Side-chain preferences of a minibinder for a putative RNA polymerase sigma factor

A lone tryptophan marks one end of a helical site on the target, a putative RNA polymerase sigma factor from Rhodobacterales. Methionines lie near it, and the surface continues past a glutamine to a group of charged side chains. The structures and binding outcomes described here all rest on computation, and none has been measured.

The target sequence is: MTDQAGVQSAHQSAHQSDADLLAAFACGDRGAAMALTQRLTPRVLGQAHRMLGSRTEAEDVAQDAMMRLWKIAPDWDGDRAQITTWLYRVVANLCTDRLRKSGRGVALDAIEEPSDPSKSAAQDMQDSARSAALHSALANLPDRQAQAVALRHLEELGNPQIATIMDTNVRTVESLIARGKRALIAKLAARKDELGYDDDHG

The starting minibinder, of 74 residues, is: MIEEFLKKITEKGVIELIKEGKDPLILAQAGKDPEVLKIIKKVLKKIKPEDLTPEQMIMVNLVKLRYPEELKDV

Predicted complex (target, then binder):
């Protein structure tokens, strides 16, 4: 059973649903666990990275989220909820928890080694500053506003799906996004002034 | 550099780090050293999925995602 056939079979069986793989894992199938980990970890990591801006913190969140999935696997009600919907929620919550705890420290800790394959160092520095400002501004939003804005504009999900993820209705999601966007714009405009934008009298 | 210690880290040392599973990011951090990453790759090619706990599966997957080009054959 350890000759990698299980992992290769699960990989070749691209039609197995996440729910099927989770059920097989709960019954002791390690090949299913590996297949599900390989399928879901990149997605969880990407969501966390977009919201936190730090690869190291995103990796911590991804590990935590996947461990939570494994802990709930024996009790998972196979067909009642989408695993991806549940993971979106778990990751969003873990990310806002981190943003809340660090306050503005995330921006200082977001200095990862620059990717030297980039062809423009000046553009990379400007992109890094905008990313740090975004994540700092997200850290200052109420958690549900930050989550709704991130799900809509970083994950590019529609409002009905966001409502399902956040266990609320579409009108609430629309309100959270509108308020969150206004607050984010206001905070980023203030940082534009701090960055020495040309504004001699104002 | 951590060369004296890491050059003495063999496949056995990497296997021990995986077995401990205490820090899921340890392999990704150690892999910043290209020589250590080569050892990690060699160990990962030998590992049977049946021998990994879920925590170790996540550790292995995260290091592969950190170094996708170097570990694409794993």
């Amino acid at each position: 059973m350890t000759d990698q056939a299980g992992v290769q079979s699960a990989h070749q069986s691209a039609h197995q649903s996440d729910a099927d793989l989770l059920a097989a894992f709960a019954c002791g199938d390690r090949g299913a666990a590996m297949a599900l980990t390989q399928r879901l970890t990149p997605r969880v990591l990407g969501q966390a990275h977009r919201m936190l801006g730090s690869r190291t913190e995103a990796e911590d969140v991804a590990q935590d989220a996947m461990m939570r999935l494994w802990k709930i696997a024996p009790d998972w009600d196979g067909d009642r909820a989408q695993i991806t919907t549940w993971l979106y929620r778990v990751v969003a919550n873990l990310c806002t928890d981190r943003l809340r705890k660090s306050g503005r420290g995330v921006a200082l800790d977001a200095i990862e080694e620059p990717s030297d394959p980039s062809k423009s160092a000046a553009q990379d520095m400007q992109d890094s500053a905008r990313s740090a400002a975004l994540h700092s501004a997200l850290a200052n939003l109420p958690d549900r506003q930050a989550q709704a804005v991130a799900l809509r504009h970083l994950e590019e999900l529609g409002n009905p799906q966001i409502a399902t993820i956040m266990d609320t209705n579409v009108r609430t999601v629309e309100s959270l996004i509108a308020r969150g966007k206004r607050a984010l714009i206001a905070k980023l405009a203030a940082r534009k002034d701090e960055l020495g934008y040309d504004d001699d009298h104002g | 550099m951590i060369e004296e210690f890491l050059k003495k880290i063999t496949e056995k040392g990497v296997i021990e780090l995986i077995k401990e599973g205490k820090d899921p990011l340890i392999l990704a951090q150690a892999g910043k050293d290209p020589e250590v990453l080569k050892i990690i790759k060699k160990v990962l090619k030998k590992i049977k999925p049946e021998d990994l706990t879920p925590e170790q599966m996540i550790m292995v997957n995260l290091v592969k995602l950190r170094y996708p080009e170097e570990l694409k054959d794993v």

In the starting model, the binder's fourth helix runs along the site, from P54 against target F25 and W70 to R66 beside target R55 and E59. The second helix adds P24 and L25, which rest on target Q63 and E59, respectively. Each mutant is made from, and compared with, the parent sequence, meaning the best design up to that point.

Carrying N61L, the binder is predicted to attach to the target far less firmly. In the fourth helix, N61 lies against target T37 and Q38, whereas the leucine mutant cannot be placed on the target reliably. These polar neighbours probably suit an amide better than a hydrocarbon of similar size, and N61 is kept.

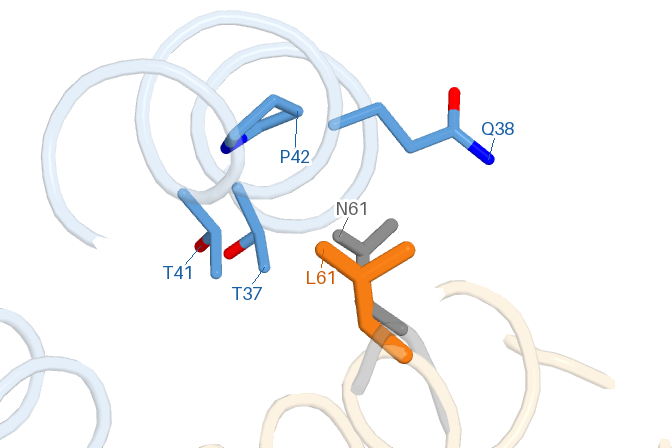
N61L, with the old side chain in gray, the new one in orange and target T37, Q38, T41 and P42 in blue. These views use one predicted model apiece and draw its polar contacts as dashes; the discussion ignores those that don't recur across predictions.

The modelled effect of E50H is probably neutral. Glutamate and histidine both merely graze target R30 from a binder loop, suggesting that the negative charge contributes little. Binder L25 picks up a contact with target T56, but the parent sequence stands.

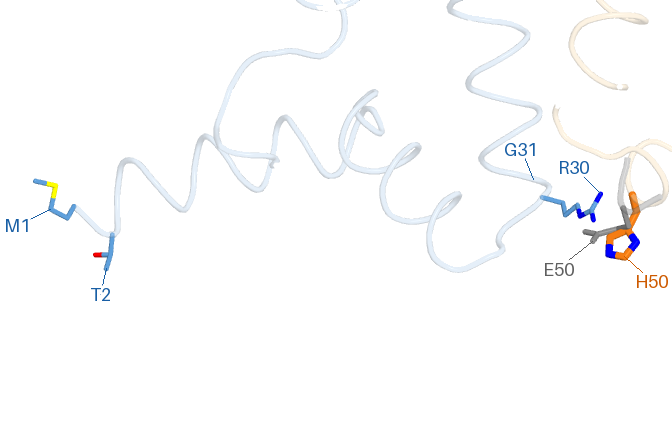
E50H with target M1, T2, R30 and G31.

For L62V, computed affinity is greatly diminished. Binder L62 extends from the fourth helix to target T41, E59 and Q63, and with valine no dependable binding arrangement emerges. The shorter side chain presumably cannot fill the space among these residues, so leucine stays.

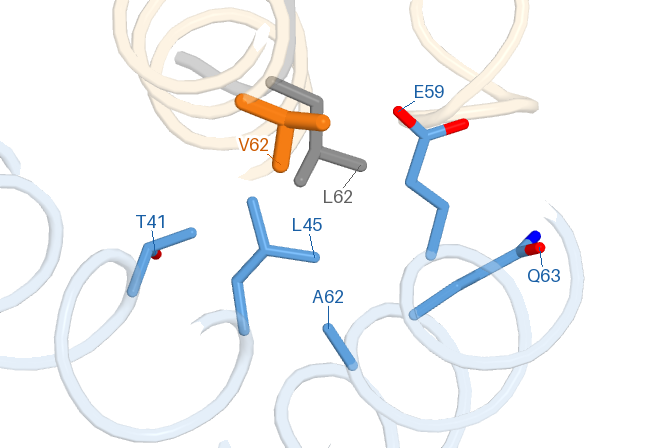
L62V with target T41, L45, E59, A62 and Q63.

Once L25S is introduced, binding is expected to increase greatly. The leucine of the second helix leans on target E59, while serine sits against T56 and hydrogen bonds to D60 through both side-chain and backbone interactions. Elsewhere, binder G21 gains a backbone hydrogen bond with target Q63, and binder P24 and Q29 meet target E59 and T56, respectively. A small hydroxyl-bearing residue appears to let the helix settle against this acidic patch. The mutant becomes the parent sequence.

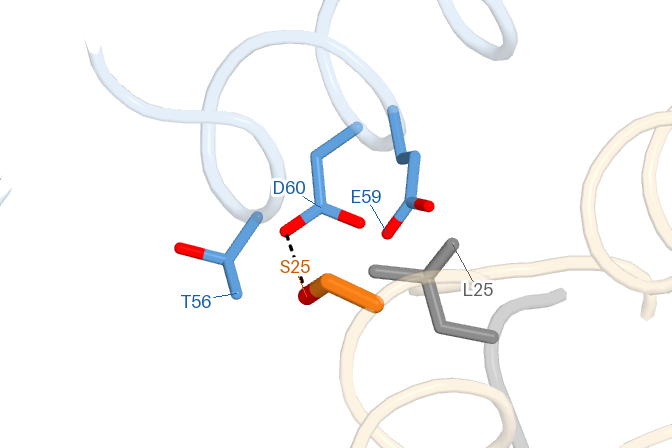
L25S with target T56, E59 and D60.

Predicted binding by the R66H mutant trails far behind that of the new parent sequence. Binder R66 forms a salt bridge with target E59 and lies against R55, despite their shared positive charge. Histidine offers only a hydrogen bond to E59, and the contacts of binder Q29 with target T56 and binder E50 with target R30 disappear. A shorter, largely neutral ring seems a poor substitute, and it is not adopted.

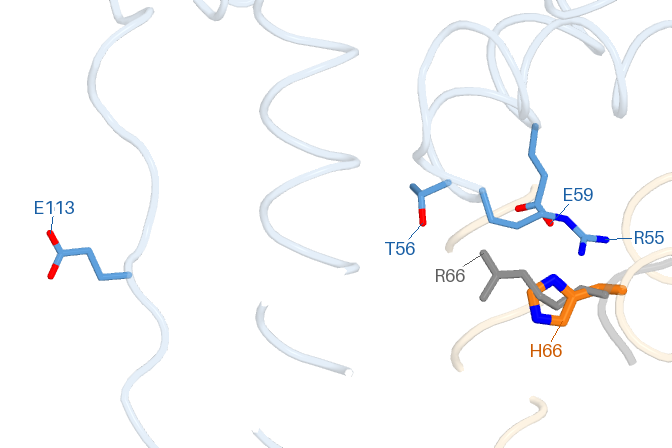
R66H with target R55, T56, E59 and E113.

With I26R, the binder is expected to hold the target more firmly. Neither residue at this second-helix position makes a lasting target contact, and binder P24 loses its contact with target E59, so the contacts do not explain the gain. A longer-range attraction to the acidic patch is one possibility. I26R joins L25S in the parent sequence.

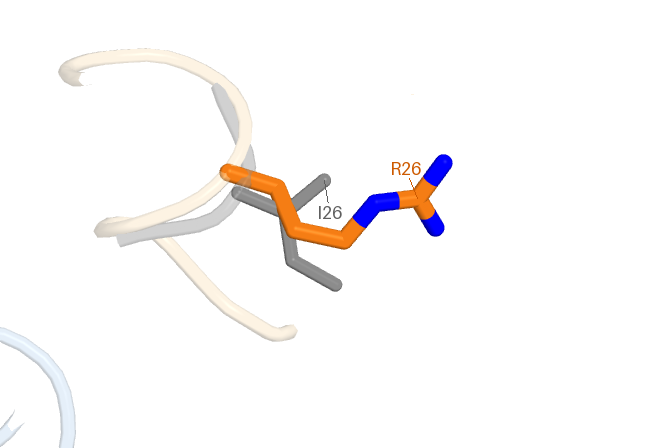
I26R, with no target residue close enough to be drawn.

M59S is, in the model, a probable impairment and is set aside. Methionine and serine alike only brush target Q63 from the fourth helix, yet binder P24 parts from target D60 and binder Q29 from target T56. The methionine may therefore act indirectly, by supporting the second helix.

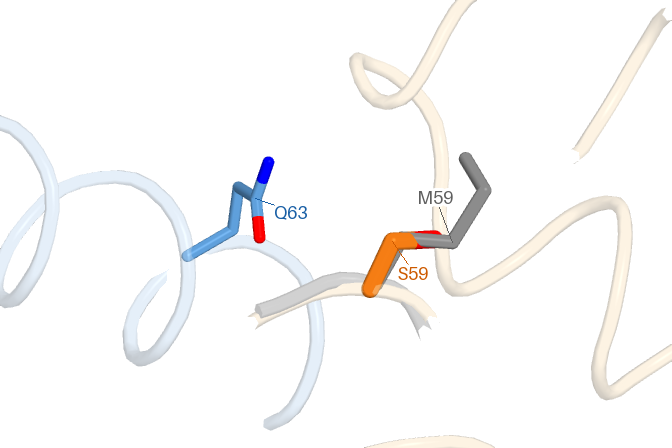
M59S with target Q63.

For R66K, predicted affinity falls far below that of the parent sequence. Lysine still lies against target R55 but makes no salt bridge with E59, and binder P24, Q29 and I58 lose contact with target D60, T56 and W70, respectively. Positive charge alone appears insufficient without the reach and broad hydrogen-bonding head of arginine, which is retained.

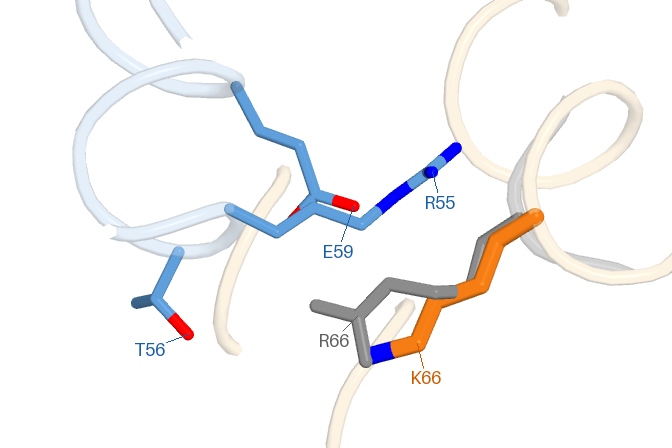
R66K with target R55, T56 and E59.

When F5I is made, binding is expected to stay level. This position belongs to the binder's first helix, and neither the aromatic ring nor the branched replacement engages the target consistently. The mutation is not carried forward.

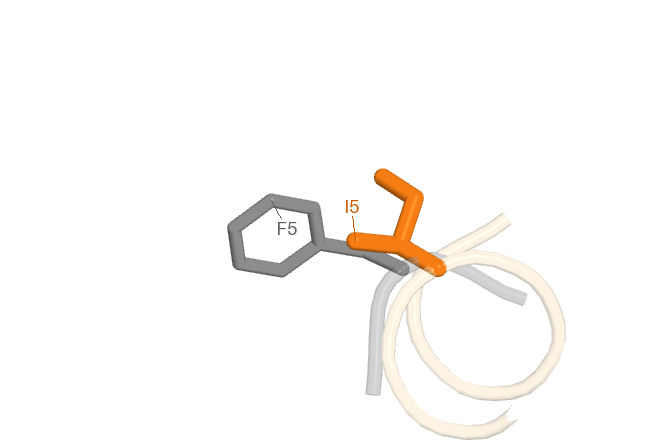
F5I, with no target residue near enough to be shown.

Modelled binding by the M59Q mutant falls short of that of the parent sequence. Glutamine, like methionine, only skims target Q63, and binder P24 and Q29 lose the same contacts as in the serine mutant. Because glutamine is close to methionine in length, the two results suggest that nonpolar character matters here. M59 remains.

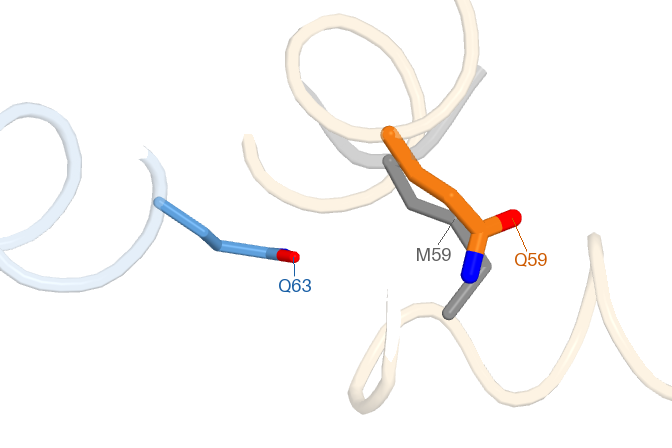
M59Q with target Q63.

Bearing K22L, the binder is predicted to attach less firmly, and the lysine is kept. Either residue in this loop makes only glancing contact with target Q63. Binder P54 and M59 gain backbone hydrogen bonds with target W70 and Q63, and binder P24 meets target E59, while binder Q29 and E50 lose their contacts with target T56 and R30. These mixed changes give no clear explanation, although removing a positive charge near an acidic surface may contribute.

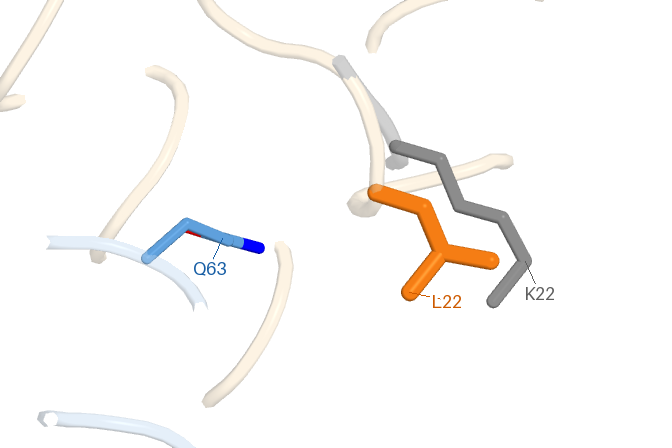
K22L with target Q63.

The computed effect of I58E is a severe impairment. From the fourth helix, I58 nestles among target Q63, M66, M67 and W70, whereas the glutamate mutant has no reliably modelled position on the target. Burying a carboxylate among methionines and a tryptophan is likely to be costly, and the mutation is rejected.

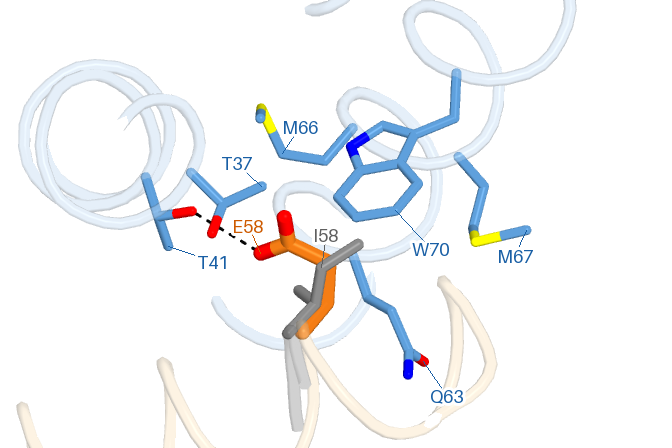
I58E with target T37, T41, Q63, M66, M67 and W70.

For I58T, predicted affinity is about that of the parent sequence. Threonine keeps the contacts with target Q63 and M66 but no longer reaches M67 or W70. Binder P24 meets target E59 and binder M59 gains a backbone hydrogen bond with target Q63, perhaps in compensation. The pocket thus seems to accept a smaller, uncharged residue branched like isoleucine, though with no gain I58 stays.

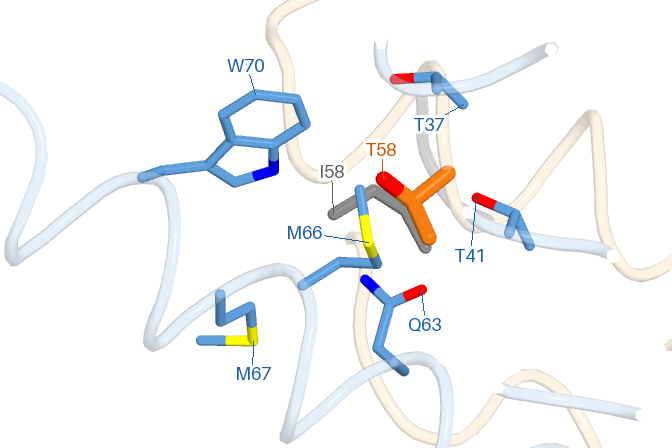
I58T with target T37, T41, Q63, M66, M67 and W70.

Once S25R is introduced, binding is expected to decrease. Arginine keeps the contact with target T56 and replaces the serine's hydrogen bonds to D60 with a salt bridge. Binder P24 leaves D60, the backbone hydrogen bond with target Q63 passes from binder G21 to K22, and binder P49 meets target R30 and G31. The bulkier residue apparently shifts the binder, at a cost that outweighs both the salt bridge and the separation of binder D23 from the like-charged target D60. Serine is retained.

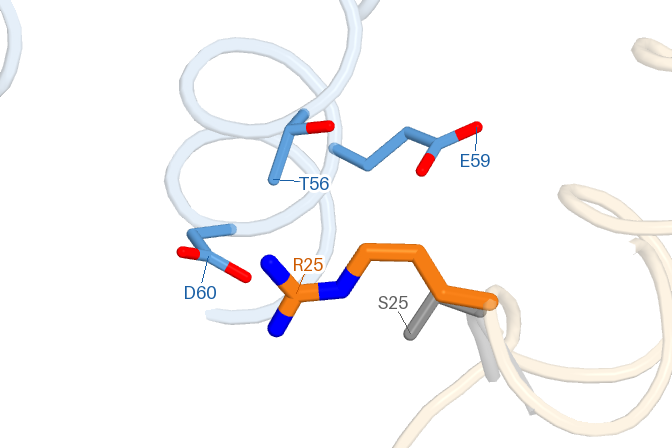
S25R, with the old binder laid onto the new pose, beside target T56, E59 and D60.

Computed binding by the G21Y mutant resembles that of the parent sequence, which is left unchanged. Tyrosine preserves the loop's backbone hydrogen bond with target Q63 and also rests on M67. Binder P54 gains interactions with target A33 and W70, as does binder E55 with W70, while binder Q29 leaves target T56. A broader interface is therefore not necessarily a better one.

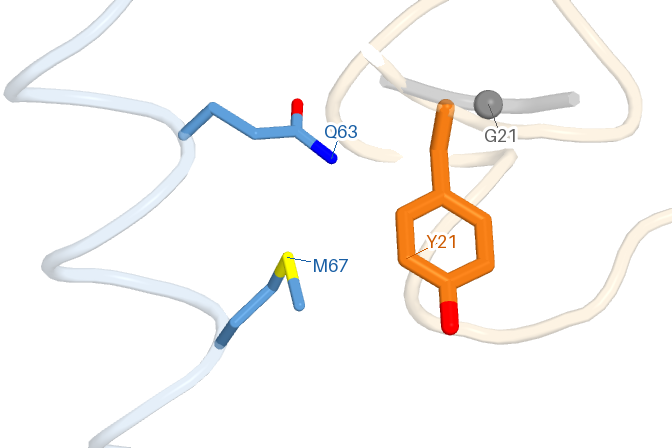
G21Y with target Q63 and M67.

Carrying R66A, the binder is predicted to attach far less firmly. Alanine scarcely reaches target R55 or E59, giving up both the packing and the salt bridge of arginine, and binder P24 moves from target D60 to E59. As with histidine and lysine, the missing salt bridge is the likeliest cause, and R66 is kept.

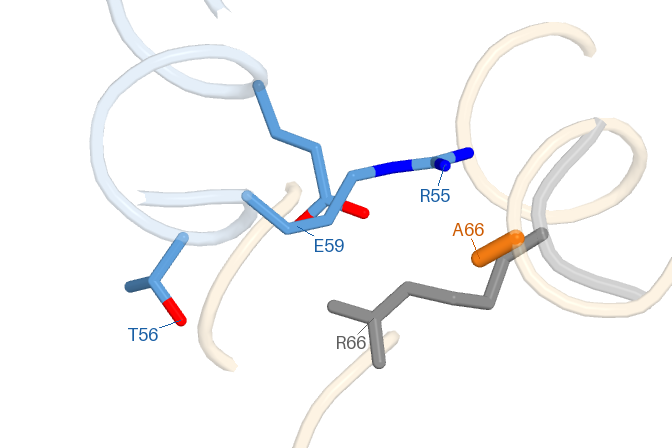
R66A with target R55, T56 and E59.

The best design of the series carries L25S and I26R, and is predicted to bind far better than the starting minibinder.

Its sequence is: MIEEFLKKITEKGVIELIKEGKDPSRLAQAGKDPEVLKIIKKVLKKIKPEDLTPEQMIMVNLVKLRYPEELKDV

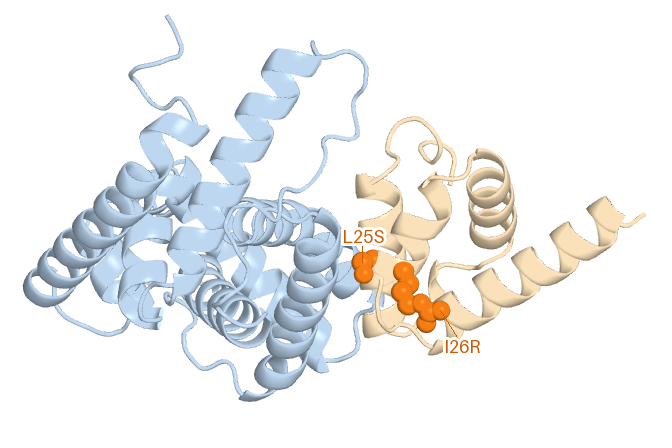
The final complex, with the target in pale blue, the binder in pale orange and the side chains that differ from the start as orange spheres.

The predictions favor a binder whose fourth helix carries the interface. Position 58 suits an uncharged, branched residue, isoleucine or threonine, against target Q63 and M66. Position 61 favors a polar asparagine beside target T37, position 62 a leucine reaching target T41, L45, E59 and Q63, and position 66 an arginine paired with target E59. Binder P54, M57 and L65 extend this face, although no mutant tests them. In the second helix, the models prefer a small hydrogen-bonding serine at position 25, facing target D60. They also prefer R26, K22 and M59, which have little or no direct target contact, while the replacements tried at positions 5, 21 and 50 make little difference. The changes they disfavor are a buried acid at 58, leucine at 22 or 61, a shortened side chain at 62, bulk at 25, polar replacements at 59, and any substitute at 66 that forfeits the salt bridge.